The target was the bacterial ribosomal silencing factor RsfS: MKSKQIDINDSNSIAKLVVKSMLDKKATDIKIIYVEKLTTLTDIFIVCTSDSDPQSKAITNHIKDNISDYGIKPIHIEGFQFLKWVLMDYINVTINIFNKEYREFYNVERLWGDAKIETVKESIQK

The starting antibody Fv, numbered sequentially along each chain, was: VH: QVQLQESGPGLVKPSETLSLTCTVSGFSLRNAFLHWVRQAPGKGLEWLGVITFYGNTDYNTPFTSRLTISVDTSKNQFSLKLSSVTAADTAVYYCARFNDDVLDHWGQGTLVTVSS VL: EIVLTQSPDFQSVTPKEKVTITCRASQSVLEAVHWYQQKPDQSPKLLIKHASTLESGIPSRFSGSGSGTDFTLTINSLEAEDAATYYCQQNPGFEATFGQGTKLEIK

Modelled complex:
């Protein structure tokens, strides 16, 4: 019997799980921001947009549940009480879930300057 | 324990550069941004700017030509430089952590007096 | 830019009274107005986040409310230690915007 293993340093595999979890819960405007060449603090930021507080909660919980199947827990979650901007810290992957108004107000893509940004396409559906 | 501490000279001569350091500890910097805020004697709070730990900055418009905010992640230190100071720049200078849409922790503040 | 206007600028108050401080935004904002207390010669301290959520360790006599353009900070049964200046604040696009402050003094 072989078990599938992902360790916390495999940031690309974690990011794939995150994106799938976001799509499962109908998150929109999903972007993957590669920052490994800009900082040593983390490798990947992932940002998405949520349309409601219940959806933000569902996305957060679904990400957490799916990654925990591999024995990996976030070291920190912020904003889960407010749900307009939820941050999940997996060390080498940092996840940001915004409601639409907060996404527009903060324009978080500008914070990463010259980073490579990948836009996730909606054509990836079940 | 989250801690922020400002340091620097308390007296700066007019036309010179004000230089301050904020040393931080007790929290993950991946999730936080560092703001500088000042308060002139008897006045309200005035935002100066913000920096990410990745070095990206945004400055309050009146200060864009004189203000430089920087970070040294190896020392957990943030720096502020304000050039060409006048008496109007006399203030208590604070650093504050931005987290989850709020400035949730503030340093003690350091008074900088601009005087000949 | 968004302007936050507090009322009143100054109030002399009696212990055990209920005190209400208002903050008005120049245009409709997100729900995220935050309140800070600043005692003489001290740094600001977060009291209320996101209009109505009490920060951990803050006494329950403090509460916040509001939506749209009008927000309030309420102190139920004022205590002498509450003599301070109070600021409302918002962060549109990381730019912190502060109200001008409300100073409370004890009679």
């Amino acid at each position: 019997m072989k078990s599938k293993q992902i360790d916390i340093n495999d940031s690309n595999s974690i990011a794939k799980l995150v994106v799938k979890s976001m799509l499962d819960k109908k998150a929109t405007d999903i972007k993957i921001i590669y920052v490994e060449k800009l900082t040593t603090l983390t490798d990947i930021f992932i940002v998405c947009t949520s349309d409601s507080d219940p959806q933000s909660k569902a996305i957060t919980n679904h990400i957490k549940d799916n990654i925990s199947d591999y024995g990996i827990k976030p070291i920190h979650i912020e904003g889960f009480q407010f749900l307009k901007w939820v941050l999940m810290d997996y060390i080498n992957v940092t996840i940001n879930i915004f409601n639409k108004e907060y996404r527009e107000f903060y324009n978080v893509e500008r914070l990463w300057g010259d980073a490579k940004i990948e836009t996730v396409k909606e054509s990836i559906q079940k | 324990q989250v801690q922020l501490q400002e340091s620097g000279p308390g007296l700066v001569k007019p036309s010179e550069t004000l230089s301050l350091t904020c040393t931080v500890s007790g929290f993950s910097l991946r999730n936080a941004f560092l703001h500088w805020v000042r308060q002139a004697p008897g006045k309200g709070l005035e935002w100066l700017g913000v920096i990410t730990f990745y070095g990206n900055t945004d400055y309050n418009t009146p200060f864009t030509s004189r203000l430089t905010i920087s970070v040294d992640t190896s020392k957990n230190q943030f720096s502020l430089k304000l050039s060409s100071v006048t008496a109007a720049d006399t203030a208590v200078y604070y650093c504050a952590r931005f987290n989850d849409d709020v400035l949730d922790h503030w340093g003690q503040g350091t008074l900088v007096t601009v005087s000949s | 830019e968004i302007v936050l206007t507090q009322s009143p600028d100054f109030q002399s108050v009696t212990p055990k009274e209920k005190v209400t401080i208002t903050c008005r935004a120049s245009q409709s904002v997100l729900e995220a107005v935050h309140w800070y207390q600043q005692k003489p010669d001290q740094s600001p301290k977060l009291l209320i986040k996101h209009a109505s959520t009490l920060e951990s360790g803050i006494p329950s006599r403090f509460s916040g409310s509001g939506s749209g353009t009008d927000f309030t900070l309420t102190i139920n049964s004022l205590e002498a230690e509450d003599a301070a200046t109070y600021y409302c604040q918002q962060n549109p696009g990381f730019e912190a915007t502060f109200g001008q402050g409300t100073k409370l003094e004890i009679k």

All complexes were modelled, and the binding outcomes drawn from them are predictions rather than measurements.

The outcome of the first candidate, heavy R30V with light N91F, was a large predicted loss of binding against the starting design, the initial reference. Heavy R30 in CDR-H1 had formed a salt bridge with target D89 and lain against target L41 and I91, while light N91 in CDR-L3 had contacted target Y106. Valine cannot form that bridge, but the complex was not reliably modelled and neither substitution was isolated.

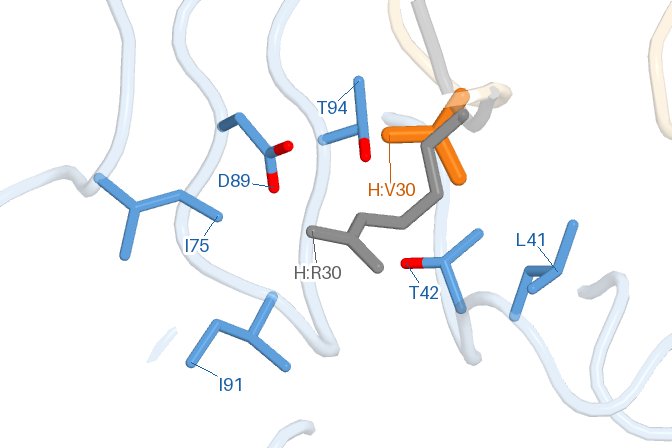
Heavy R30V near target L41, D89 and I91, with the old side chain in gray, the new one in orange and target residues in blue. Dashes in these pictures mark polar contacts in a single prediction; some don't hold up in repeat predictions, and the text doesn't count them.

Light H50L was assessed with light N91F, and the verdict was a predicted loss. Light H50 in CDR-L2 had rested on target F82, and the backbone of light N91 had hydrogen-bonded to target Y106. No dependable binding geometry emerged. Phenylalanine may have been too bulky at light 91, although it was never tested alone.

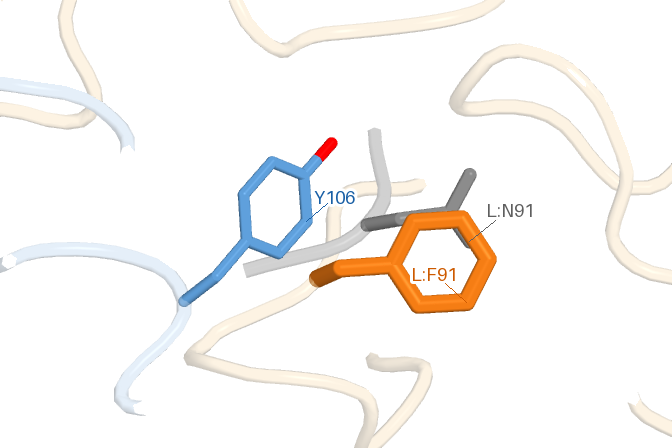
Light N91F beside target Y106.

After heavy Y54R and heavy N99S, predicted binding deteriorated sharply. Heavy Y54 in CDR-H2 had lain against target T39 and W112, and heavy N99 in CDR-H3 had hydrogen-bonded to target E78. The new contacts were uncertain, but replacing an aromatic ring with a charged group plausibly suited the surface around target W112 poorly.

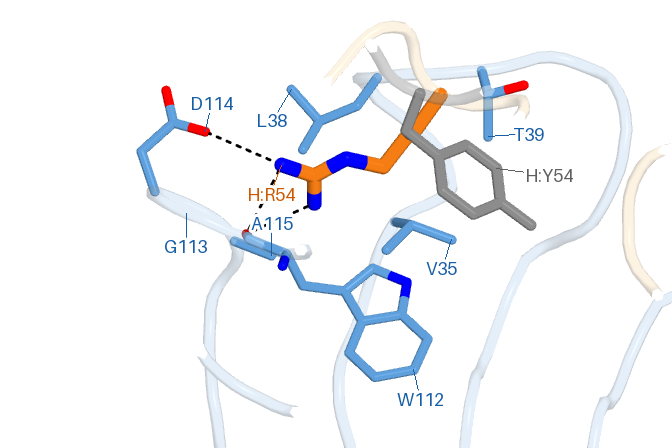
Heavy Y54R near target L38, T39 and W112.

Light G93W resulted in a predicted loss of binding. The backbone of this CDR-L3 glycine had hydrogen-bonded to target F105 and R110. Tryptophan instead reached target W85, Y106, V108 and L111, while several heavy-chain contacts changed. The added nonpolar contact apparently did not compensate for the lost backbone bonds.

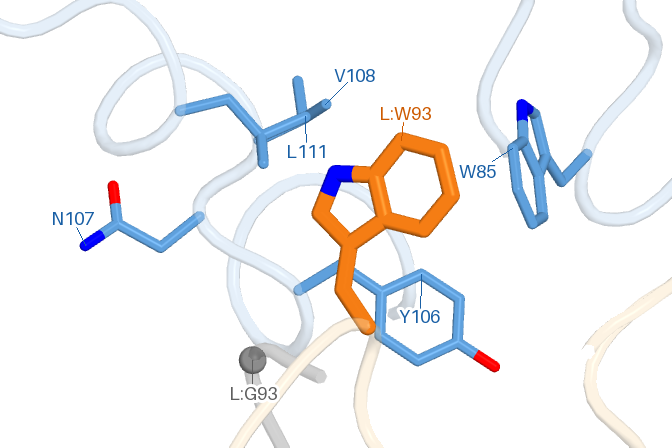
Light G93W among target W85, Y106, V108 and L111, with the old binder superposed on the new pose.

For heavy D58R with light F94D, the verdict was a large predicted loss. Heavy D58 in CDR-H2 had formed a salt bridge with target R110, and light F94 in CDR-L3 had sat among target W85, Y106 and L111. The candidate could not be placed with confidence. Either substitution could have been responsible, since one set like charges together and the other brought a carboxylate to a hydrophobic patch.

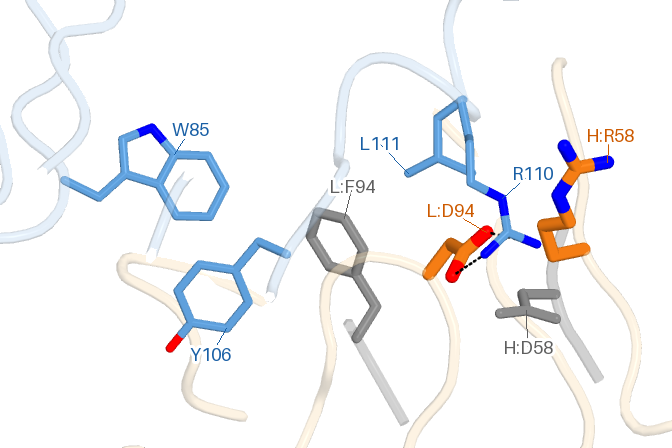
Light F94D and heavy D58R with target W85, Y106, R110 and L111.

With heavy R30W and light T53N, predicted binding fell steeply, and the binder's position was unresolved. Light T53 in CDR-L2 had only grazed target Q81, so removal of the salt bridge between heavy R30 and target D89 was the likelier cause, consistent with the first candidate.

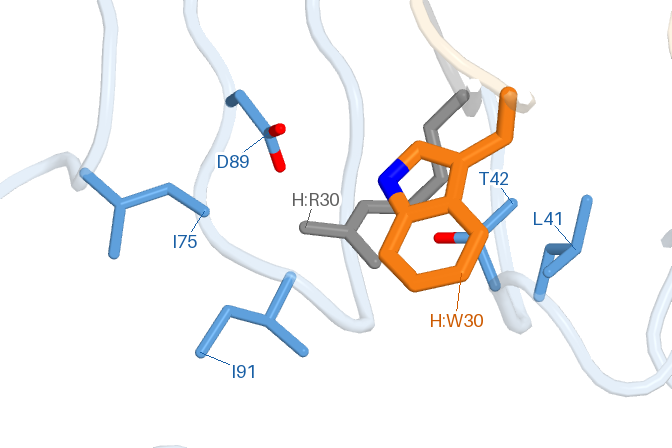
Heavy R30W near target L41, D89 and I91, with the variant superposed on the earlier design's pose.

The outcome of heavy N99S with light P92R was a large predicted gain in binding. The smaller serine kept the hydrogen bond to target E78, and the CDR-L3 arginine lay against target F105, which proline had scarcely reached. Elsewhere, contacts formed with target H76, W85 and T42, while heavy R30 and Y54 lost some packing. Arginine can pair well with an aromatic ring, but the two contributions were not separated. This candidate became the reference, and both substitutions were carried forward.

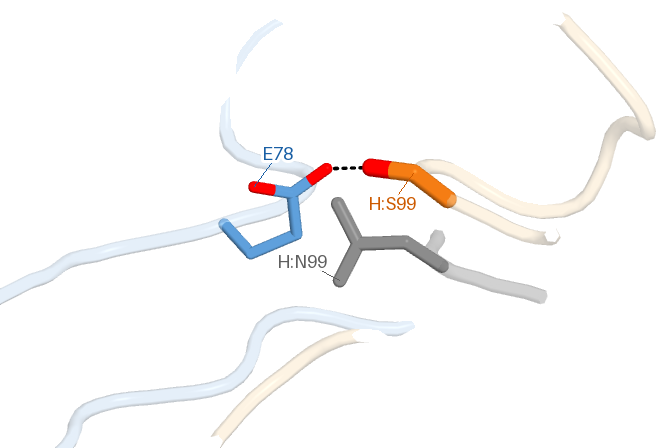
Heavy N99S beside target E78.

Heavy D100E was judged neutral for predicted binding and was not retained. The longer CDR-H3 side chain added packing against target E78 and a hydrogen bond to the backbone of target G79. Its negative charge remained close to target E78, however, and heavy N31 lost its hydrogen bond to target D89, so gains and losses may have cancelled.

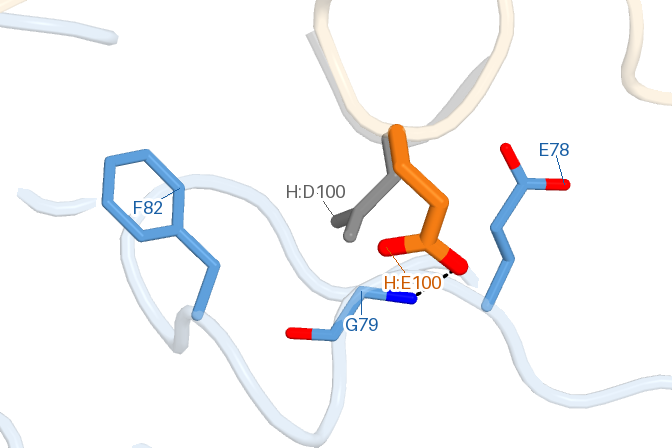
Heavy D100E near target E78, G79 and F82.

Following heavy F53W and heavy F98M, modelled binding deteriorated greatly. Heavy F53 in CDR-H2 had contacted target L41, and heavy F98 in CDR-H3 had contacted target Y106. Both replacements were hydrophobic, suggesting that shape mattered at one or both sites, though no trustworthy complex was available to distinguish them.

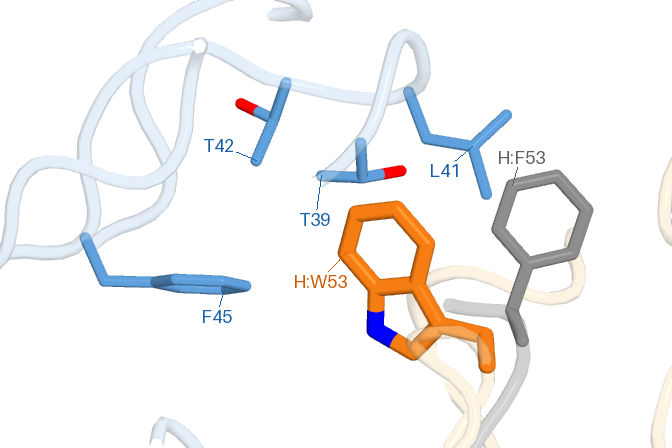
Heavy F53W near target T39, L41 and T42.

Light L30R produced a large predicted loss of binding. This CDR-L1 leucine had fitted against target E101, Y102 and F105 on a helix, whereas the arginine variant had no well-defined placement. Despite the nearby glutamate, the site appeared to favor a compact nonpolar side chain.

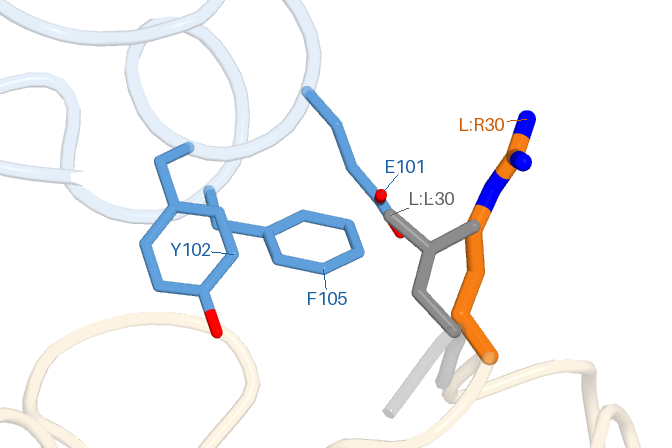
Light L30R beside target E101, Y102 and F105.

The verdict on light E31Y was no real change in predicted binding, and the reference stood. Glutamate at this CDR-L1 position had touched target F82, while tyrosine only brushed target Y102. The position probably contributed little with either residue.

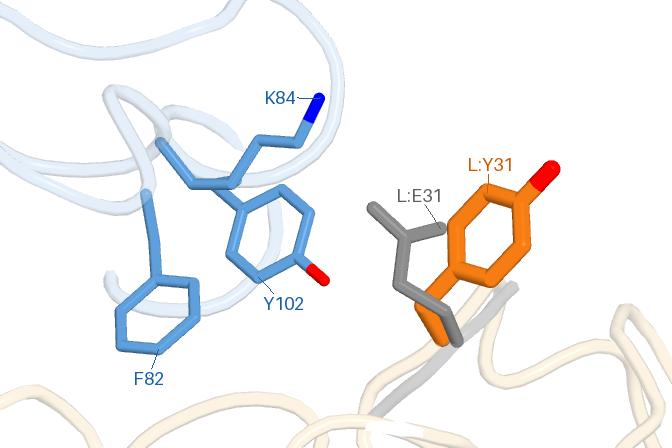
Light E31Y near target F82, K84 and Y102.

After heavy N31F and heavy F98Y, predicted binding weakened. Phenylalanine at heavy 31 in CDR-H1 preserved contact with target H76, L87 and D89 but gave up the hydrogen bond to the aspartate. Tyrosine at heavy 98 made only marginal contact with target Y106, where phenylalanine had packed. Either change could have contributed.

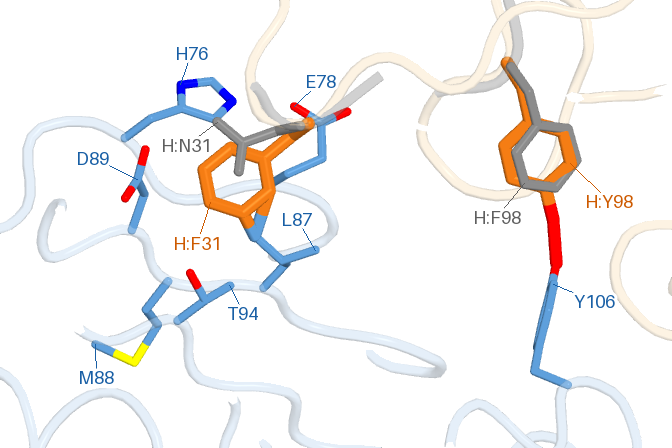
Heavy N31F and heavy F98Y with target H76, L87, D89 and Y106.

The outcome of heavy N56I with light F94H was a predicted loss of binding. Heavy N56 in CDR-H2 had hydrogen-bonded to the backbone of target L111, and light F94 had engaged target W85, Y106, V108 and L111. The binder shifted, bringing isoleucine to target W85 and V108 and histidine to target Y102 and F105. One or both original residues probably helped to fix its orientation.

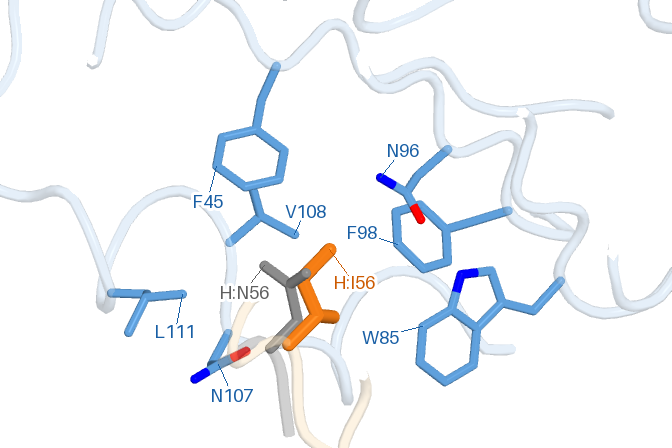
Heavy N56I near target W85, V108 and L111, with the old binder superposed on the new pose.

For heavy S99K, the verdict was a predicted loss. Lysine lay against target E78 but neither kept serine's hydrogen bond nor formed a salt bridge. A short, well-placed hydrogen-bonding group seemed more useful here than an opposite charge.

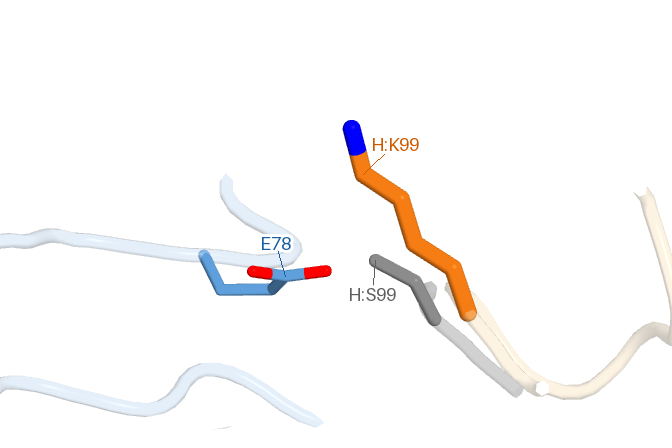
Heavy S99K beside target E78.

Predicted binding after heavy N31M remained comparable, and the substitution was not kept. Methionine preserved packing with target H76, L87 and D89 and added target E78, but lost the hydrogen bond to target D89. That bond therefore appeared dispensable, at least when other contacts formed.

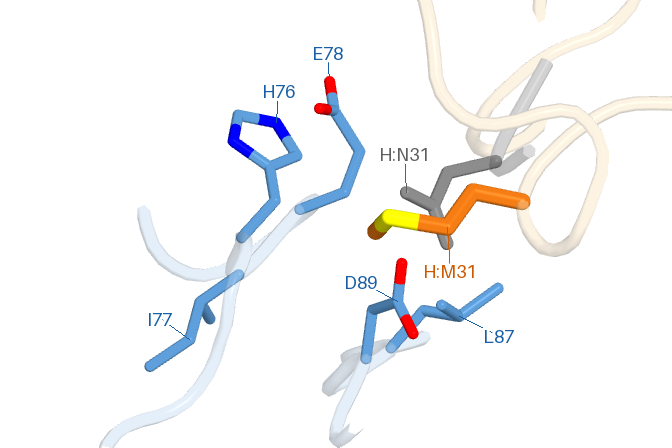
Heavy N31M near target H76, E78, L87 and D89.

Heavy D101M gave a large predicted gain in binding and was carried forward. This CDR-H3 aspartate had contacted target W85 and Y106, hydrogen-bonding to the latter. Methionine gave up that bond but kept both contacts and extended to target F82, K84 and Y102. A flexible nonpolar chain probably filled this largely aromatic site without the cost of burying a charge. Heavy L29 and R30 also gained contacts around target L41, but they had done so with heavy N31M without a clear benefit.

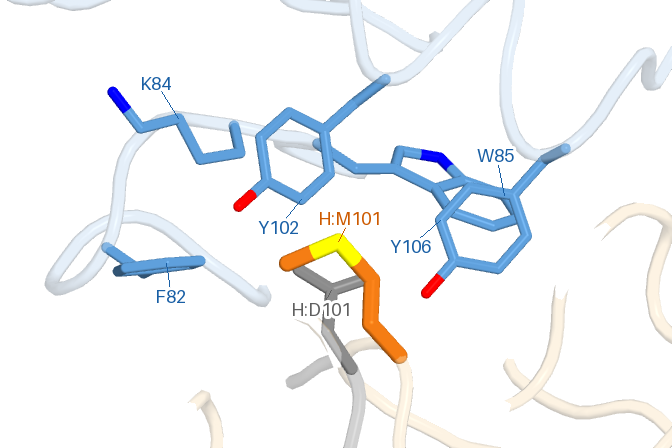
Heavy D101M among target F82, K84, W85, Y102 and Y106.

The best design overall combined heavy N99S, heavy D101M and light P92R. Its interface was modelled confidently, and it was predicted to bind far better than the start. Its sequence was: VH: QVQLQESGPGLVKPSETLSLTCTVSGFSLRNAFLHWVRQAPGKGLEWLGVITFYGNTDYNTPFTSRLTISVDTSKNQFSLKLSSVTAADTAVYYCARFSDMVLDHWGQGTLVTVSS VL: EIVLTQSPDFQSVTPKEKVTITCRASQSVLEAVHWYQQKPDQSPKLLIKHASTLESGIPSRFSGSGSGTDFTLTINSLEAEDAATYYCQQNRGFEATFGQGTKLEIK

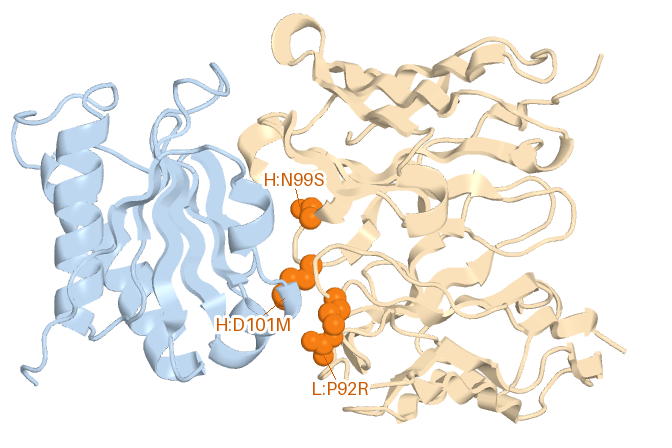
The whole final complex, with the target in pale blue, the binder in pale orange and side chains that differ from the start as orange spheres.

Overall, the predictions favored nonpolar side chains on the aromatic surface formed by target F82, W85, Y102, F105 and Y106: methionine at heavy 101, leucine at light 30 and, on evidence from paired substitutions, phenylalanine at heavy 98 and light 94. They also favored glycine at light 93 for its backbone bonds, and a small hydrogen-bonding serine at heavy 99 together with arginine at light 92. Less directly, they supported keeping heavy F53 and Y54 against target L41 and W112, heavy N56 bonded to the backbone of target L111, and the salt bridges from heavy R30 to target D89 and from heavy D58 to target R110. Heavy 31, heavy 100 and light 31 tolerated some variation. The predictions disfavored charge at the hydrophobic contacts of light 30 and heavy 101, a bulky ring at light 93, lysine at heavy 99, and candidates that removed either of those salt bridges.